Interviewer: What surface of the target does the binder cover?

Designer: A largely helical face of a SKP1 component POZ domain-containing protein from Mesangiospermae, plus the loop that follows. The binder is a nanobody. Every structure and outcome here is a computed prediction, untested by experiment.

Interviewer: The target is: MLLILSKVIEYCKKHVVLPDGDSSSSSREELKAWDAEFMKTDQSTIFNLILAANFLNIKNLLDLGCQTVADMITENQWAFE

The starting nanobody is: QVQLVESGGGPVEAGGSLRLSCAASGRTSSISAMAWFRQAPGKEREFLSVLFRGISTPSIADSVKGRFTMSRDPAKITVYLQMNGLKPEDTAVYYCAAYRIYRDSSSGRYEADYDWGQGTQVTVSS

The two are predicted to dock like this:
Amino acid sequence: MLLILSKVIEYCKKHVVLPDGDSSSSSREELKAWDAEFMKTDQSTIFNLILAANFLNIKNLLDLGCQTVADMITENQWAFE
Amino acid sequence: QVQLVESGGGPVEAGGSLRLSCAASGRTSSISAMAWFRQAPGKEREFLSVLFRGISTPSIADSVKGRFTMSRDPAKITVYLQMNGLKPEDTAVYYCAAYRIYRDSSSGRYEADYDWGQGTQVTVSS
Repeated sequence: MLLILSKVIEYCKKHVVLPDGDSSSSSREELKAWDAEFMKTDQSTIFNLILAANFLNIKNLLDLGCQTVADMITENQWAFE
Repeated sequence: QVQLVESGGGPVEAGGSLRLSCAASGRTSSISAMAWFRQAPGKEREFLSVLFRGISTPSIADSVKGRFTMSRDPAKITVYLQMNGLKPEDTAVYYCAAYRIYRDSSSGRYEADYDWGQGTQVTVSS
């Protein structure tokens, strides 16, 4: 529980300084790379980040977590066939 | 909408084992993950395990790792929670949840919906 909250805070701190969408393209690319690295963690952590983002209404984190899971499902479906 | 029915709870002595079942029905083809939670009296609901669609290895919470395992019946939309070495502190209502992850067409963002079962009581006596 405390670990998930600390990760949520880490995400929010990284994203509060740079306005998404209207910032320079290099800042957006840097954030995308950071997001990808942030999601390199175990599946239970990703799942609990989705739950926390939904509860706290953090739409960008929810979108990131859900996209990560959708990609994992697609990759594993092909990998096992 | 997905309907979830948990079963398999009941009284059990410390050190014993139980296997909980969660049968899903309804729009089950849209389920992206199934998970187990529990809630003891006066406490917040606690995550226990999750199993994603198409992934055979469940992720288990550290607090119960080594004692609890999760599995799926490939023939049915049913998941199991095998609980071994039960302790009085495991006394709780155990909930199954089903999660659907989808892309909302109007916003272009991913969203998550979920359904909960009614819960099944596990009571571990010393």

Numbering runs sequentially along each chain, without an antibody scheme. The best design so far is the template. What does V50Y do? Binder Val50, in CDR2, rests on target Phe47.

Designer: Predicted affinity decreases sharply, and no reliable pose emerges. Tyrosine is probably too large for this spot.

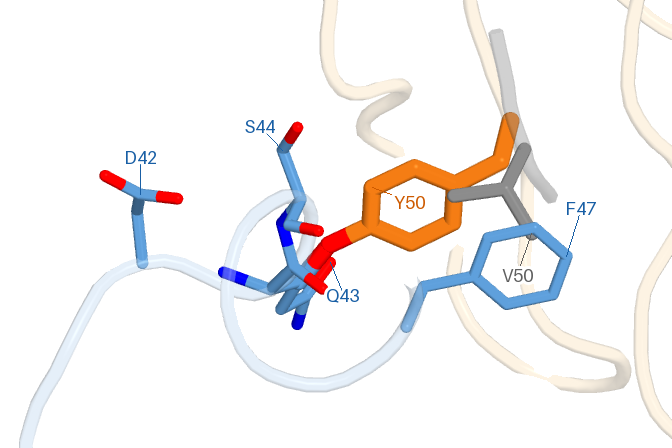
V50Y near target Gln43, Ser44 and Phe47, with the old side chain gray, the new one orange and target residues blue. These views use one predicted model apiece and draw its polar contacts as dashes; the text goes by what most predictions agree on, which may be fewer bonds.

Interviewer: And R53V? This CDR2 arginine lies against target Ile73.

Designer: Computed binding goes down. Valine meets target Trp78 instead, perhaps too short to keep the Ile73 contact.

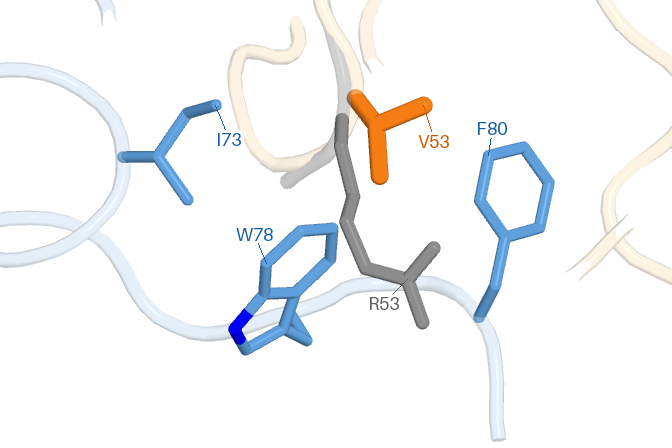
R53V with target Ile73, Trp78 and Phe80.

Interviewer: What about A33I, in CDR1, where alanine makes no lasting contact?

Designer: It is predicted to bind more tightly and becomes the template. Ile33 reaches target Phe47 and Val69, apparently filling a hydrophobic gap. Binder Phe52 also gains contact with target Ile46 and a backbone hydrogen bond to Gln43.

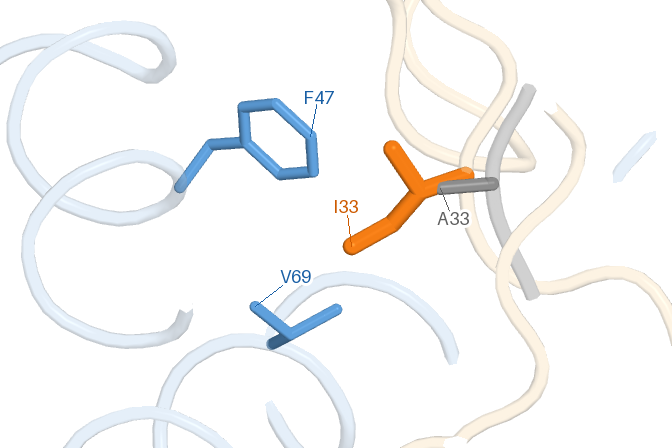
A33I with target Phe47 and Val69.

Interviewer: Next come S32N, F52P and Y99D. Ser32 grazes target Ile73, Phe52 sits among target Gln43, Ile46, Phe47, Val69 and Met72, and CDR3's Tyr99 covers target Phe47 and Leu51.

Designer: The modelled interaction gets much weaker, with no dependable pose. Stripping two aromatic rings from a hydrophobic patch and adding a charge is the likely cost.

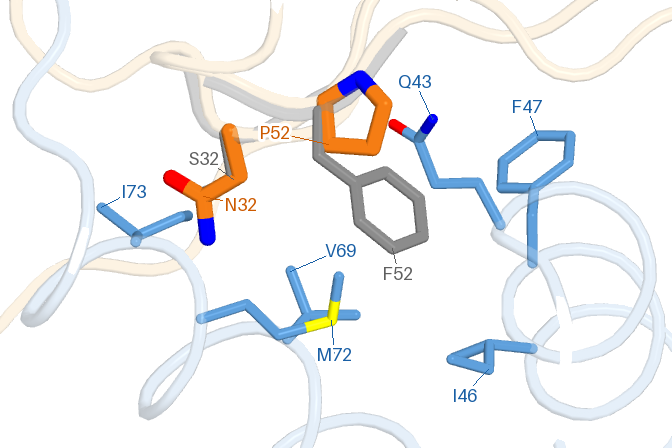
F52P and S32N laid onto the earlier pose, near target Phe47, Val69 and Ile73.

Interviewer: How about S32W, R53V, G54I and T57S? Ser32 and Gly54 skim the target's far edge, Arg53 touches its Ile73 and Trp78, and Thr57 makes a backbone hydrogen bond to its Gln43.

Designer: The variant underperforms badly in silico and has no trustworthy pose. R53V already hurts alone, and bulk at 32 and 54 may add crowding.

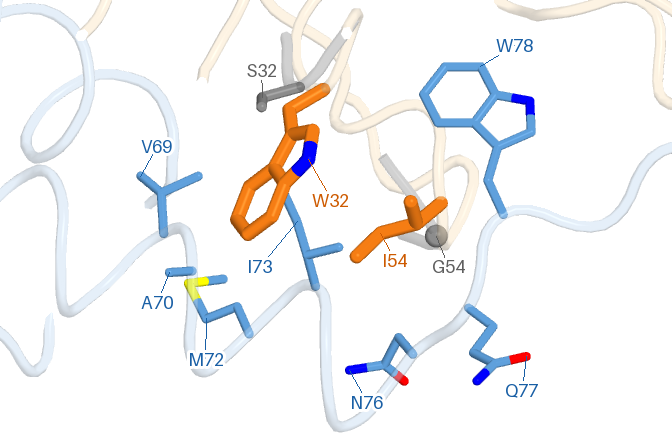
S32W and G54I laid onto the earlier pose, near target Ile73, Asn76 and Trp78.

Interviewer: And T57S with S32A and I55T? Ile55 lies against target Gln43, Met72 and Asn76.

Designer: Predicted affinity decreases. Ser57 keeps the backbone bond and Thr55 hydrogen-bonds to target Gln43, but Ile55's packing is gone, as are framework contacts with target Leu51 and Asn48. The new bond may not cover those losses.

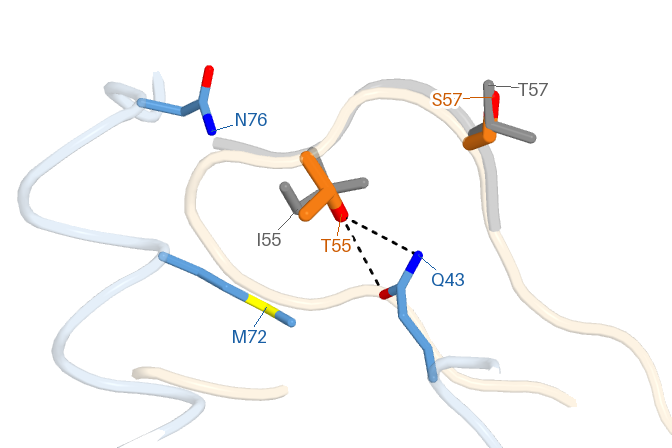
I55T and T57S with target Gln43, Met72 and Asn76.

Interviewer: Suppose I55T and T57S come with Y110R and A112L, both in CDR3. Tyr110 spans target Asp63, Cys66, Gln67 and Ala70, while Ala112 only brushes target Ile50, Asn54 and Cys66.

Designer: Computed binding goes up, and all four mutations enter the template. Arg110 keeps tyrosine's hydrogen bonds to target Asp63 and Gln67, and Leu112 settles against target Ile50. That hydrophobic contact could explain the gain, but no trial isolates it.

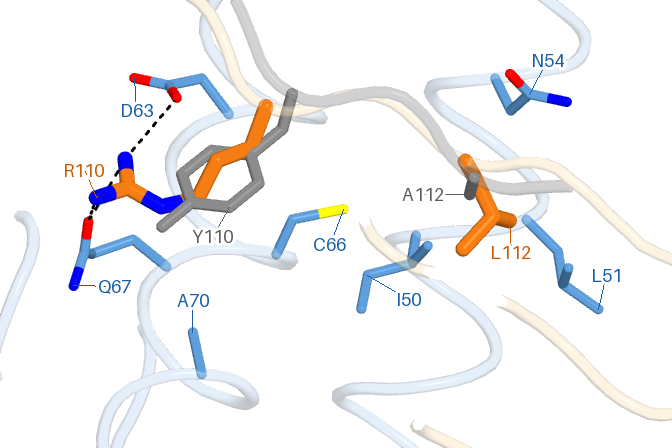
Y110R and A112L with target Ile50, Asp63, Cys66 and Gln67.

Interviewer: What if R110Y reverses one of those? Arg110 rests on target Cys66 and Gln67.

Designer: Predicted affinity holds steady, so the template stays. Tyrosine makes the same hydrogen bonds, which suggests arginine is not behind the previous gain.

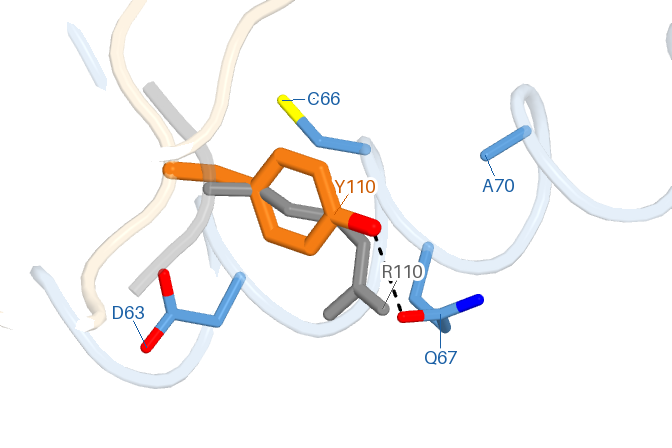
R110Y with target Asp63, Cys66 and Gln67.

Interviewer: Now S32K, R53T, R103Y and R110K. Arg53 contacts target Ile73, Ser32 grazes it, and Arg103 brushes target Gln67, which Arg110 hydrogen-bonds.

Designer: This is predicted to bind far more weakly. Without a credible pose, the contacts cannot say which mutation is responsible.

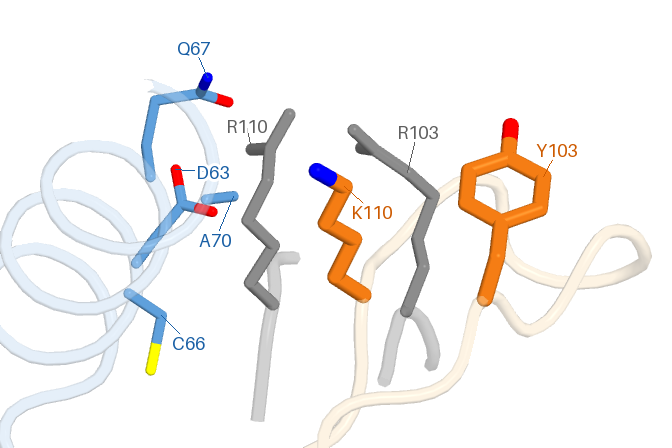
R110K and R103Y laid onto the earlier pose, near target Asp63 and Gln67.

Interviewer: And E111Y? This CDR3 glutamate leans on target Leu62.

Designer: Computed binding is essentially unchanged, and the template keeps glutamate. Tyrosine touches the same leucine, so its ring seems to add little.

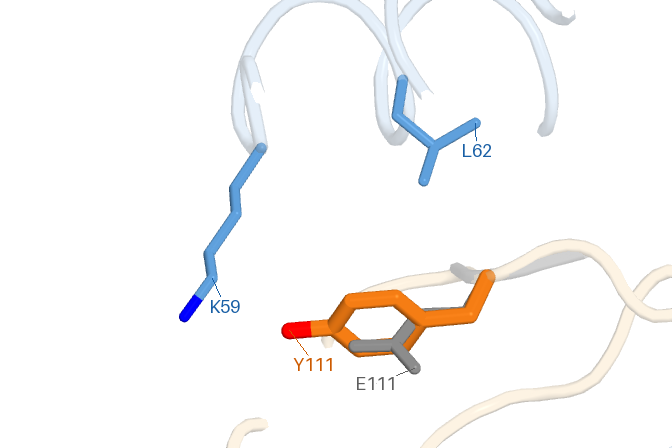
E111Y with target Lys59 and Leu62.

Interviewer: What of F52M, G54R and I101V? Phe52 sits in the target's hydrophobic patch, Gly54 skims target Asn76, and CDR3's Ile101 contacts target Cys66 and Val69.

Designer: The modelled interaction weakens greatly, leaving no convincing pose. Two central side chains lose packing surface, and replacing glycine may strain the loop. Any of these could contribute.

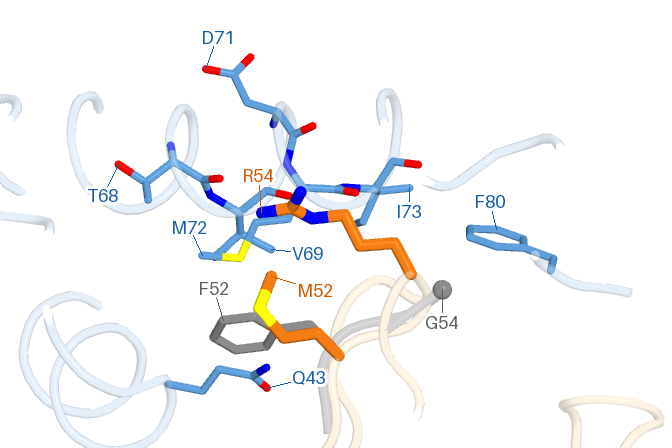
F52M and G54R laid onto the earlier pose, near target Gln43, Val69 and Met72.

Interviewer: Then I101M, R110A and L112Y? Ile101 and Arg110 both touch target Cys66, and Leu112 touches target Ile50.

Designer: Predicted affinity decreases steeply. Tyr112 reaches more of the target and hydrogen-bonds to Asn54, but Met101 loses target Val69 and Ala110 loses Gln67. Extra contacts in one place apparently cannot offset a looser hold on that helix.

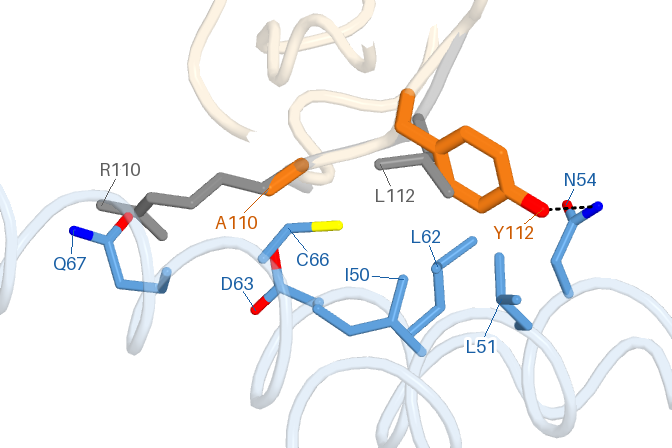
R110A and L112Y with target Ile50, Asn54, Cys66 and Gln67.

Interviewer: How do F52V, Y99W and R110L fare? Phe52 and Tyr99 flank target Phe47, and Arg110 bonds to target Asp63 and Gln67.

Designer: They underperform in silico. Trp99 keeps tyrosine's contacts, but Val52 no longer reaches target Ile46, Phe47 or Val69, and Leu110 loses both hydrogen bonds. Either loss could matter.

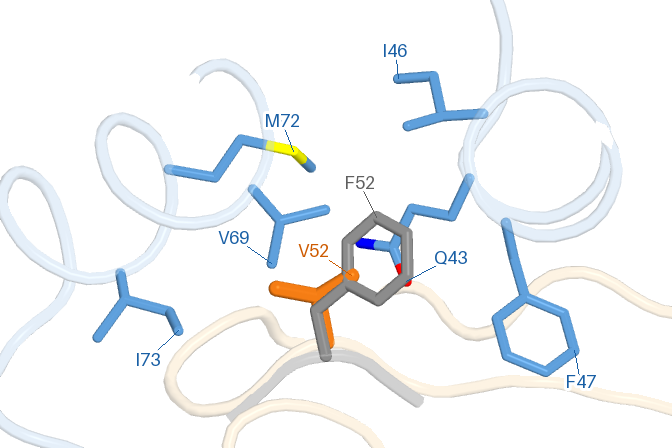
F52V with target Ile46, Phe47, Val69 and Met72.

Interviewer: And R53H, where arginine touches target Ile73?

Designer: The modelled interaction is about as strong, and the template stands. Histidine keeps the Ile73 contact that valine loses, so reach may count more than charge.

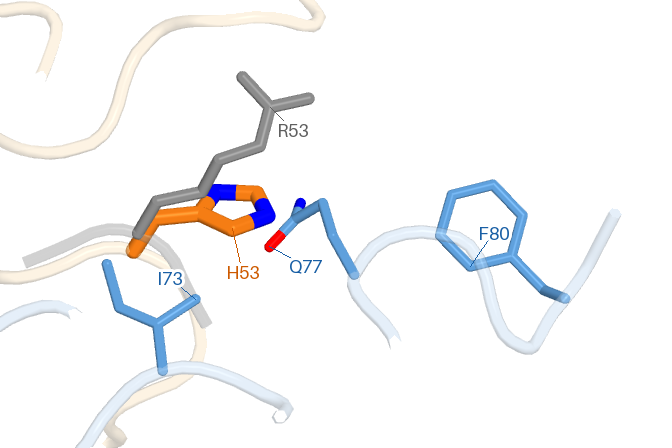
R53H with target Ile73, Gln77 and Phe80.

Interviewer: Take V50I, G54Y, S59Q and E111W. Val50 touches target Gln43 and Phe47, Gly54 skims target Asn76, Ser59 hydrogen-bonds to target Ser44, and Glu111 meets target Leu62.

Designer: Computed binding goes down a long way, and the pose is uncertain. All four side chains grow, so crowding is plausible, especially around 50 and 59.

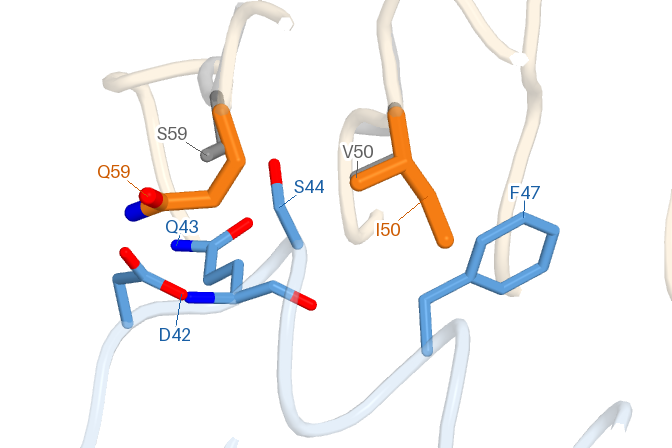
S59Q and V50I laid onto the earlier pose, near target Gln43, Ser44 and Phe47.

Interviewer: What about S32A, Y99F, I101F and R110Y? The old residues meet target Ile73, Phe47 and Leu51, Cys66 and Val69, and Asp63 and Gln67, respectively.

Designer: They perform on a par with the template in silico and are not kept. Phe99 preserves the packing, so the hydroxyl looks dispensable. Phe101 retains its partners and adds target Ala70.

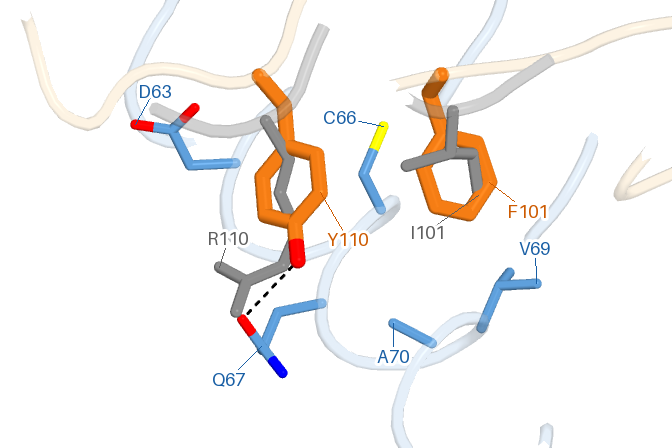
R110Y and I101F with target Cys66, Gln67, Val69 and Ala70.

Interviewer: And I101H alone, replacing the isoleucine against target Cys66 and Val69?

Designer: It is predicted to bind much more weakly, with no reliable pose. Since phenylalanine fits, histidine's polarity is a likelier problem than its size.

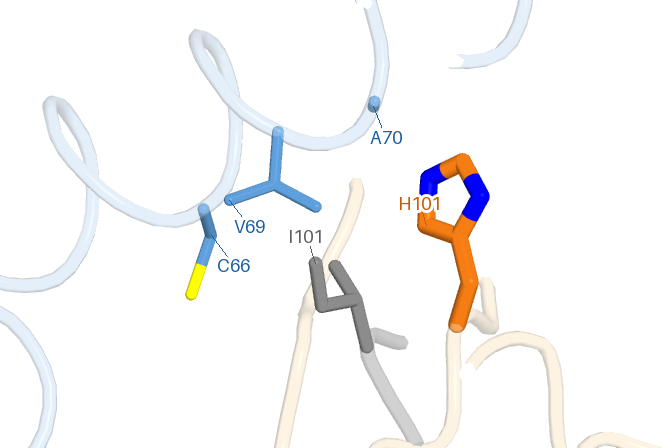
I101H with target Cys66, Val69 and Ala70.

Interviewer: What happens with S56G, R100Y and R110Y? Ser56 and Arg100 have no lasting target contact, while Arg110 bonds to target Asp63 and Gln67.

Designer: Predicted affinity increases, making this the template. Tyr110 keeps those bonds and reaches target Ala70, but that mutation is neutral alone. Gly56 and Tyr100 still make no steady contact. They might influence loop shape, though the contacts leave the gain unexplained.

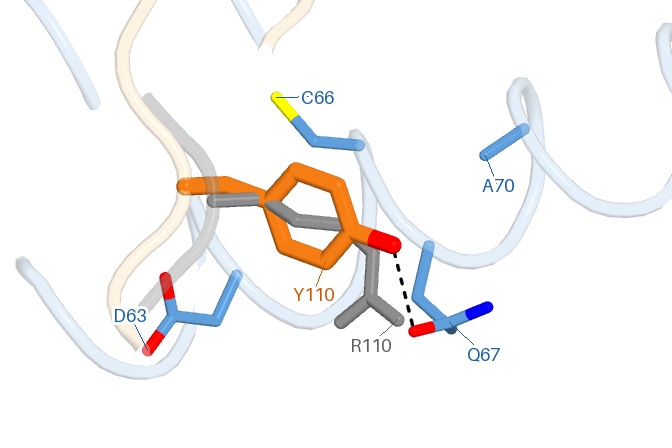
R110Y with target Asp63, Cys66, Gln67 and Ala70.

Interviewer: Which design is best overall?

Designer: That one, predicted to bind far more tightly than the start. It carries A33I, I55T, S56G, T57S, R100Y and A112L, with the original Tyr110 restored: QVQLVESGGGPVEAGGSLRLSCAASGRTSSISIMAWFRQAPGKEREFLSVLFRGTGSPSIADSVKGRFTMSRDPAKITVYLQMNGLKPEDTAVYYCAAYYIYRDSSSGRYELDYDWGQGTQVTVSS

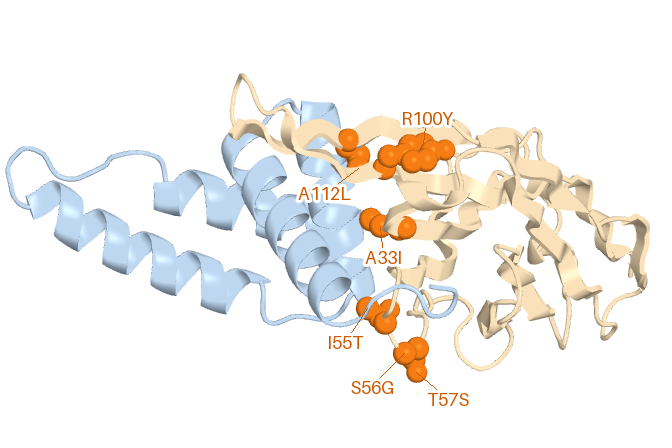
The final complex, target pale blue and binder pale orange, with side chains that differ from the start as orange spheres.

Interviewer: So what does this target want from a binder?

Designer: The predictions favor a close hydrophobic fit around target Phe47, Leu51 and Val69. On the binder, that means isoleucine at 33, compact valine at 50, phenylalanine at 52, an aromatic at 99 and isoleucine or phenylalanine at 101, supported by framework Phe37 and Phe47.

Around that core, they favor binder Leu112 against target Ile50, Ser59 bonding to target Ser44, arginine or histidine at 53 reaching target Ile73, and tyrosine or arginine at 110 bonding to target Asp63 and Gln67.

They disfavor bulk at binder position 50 and a polar ring at 101. Shrinking Phe52 or replacing Gly54 also looks risky, although those mutations appear only in combinations.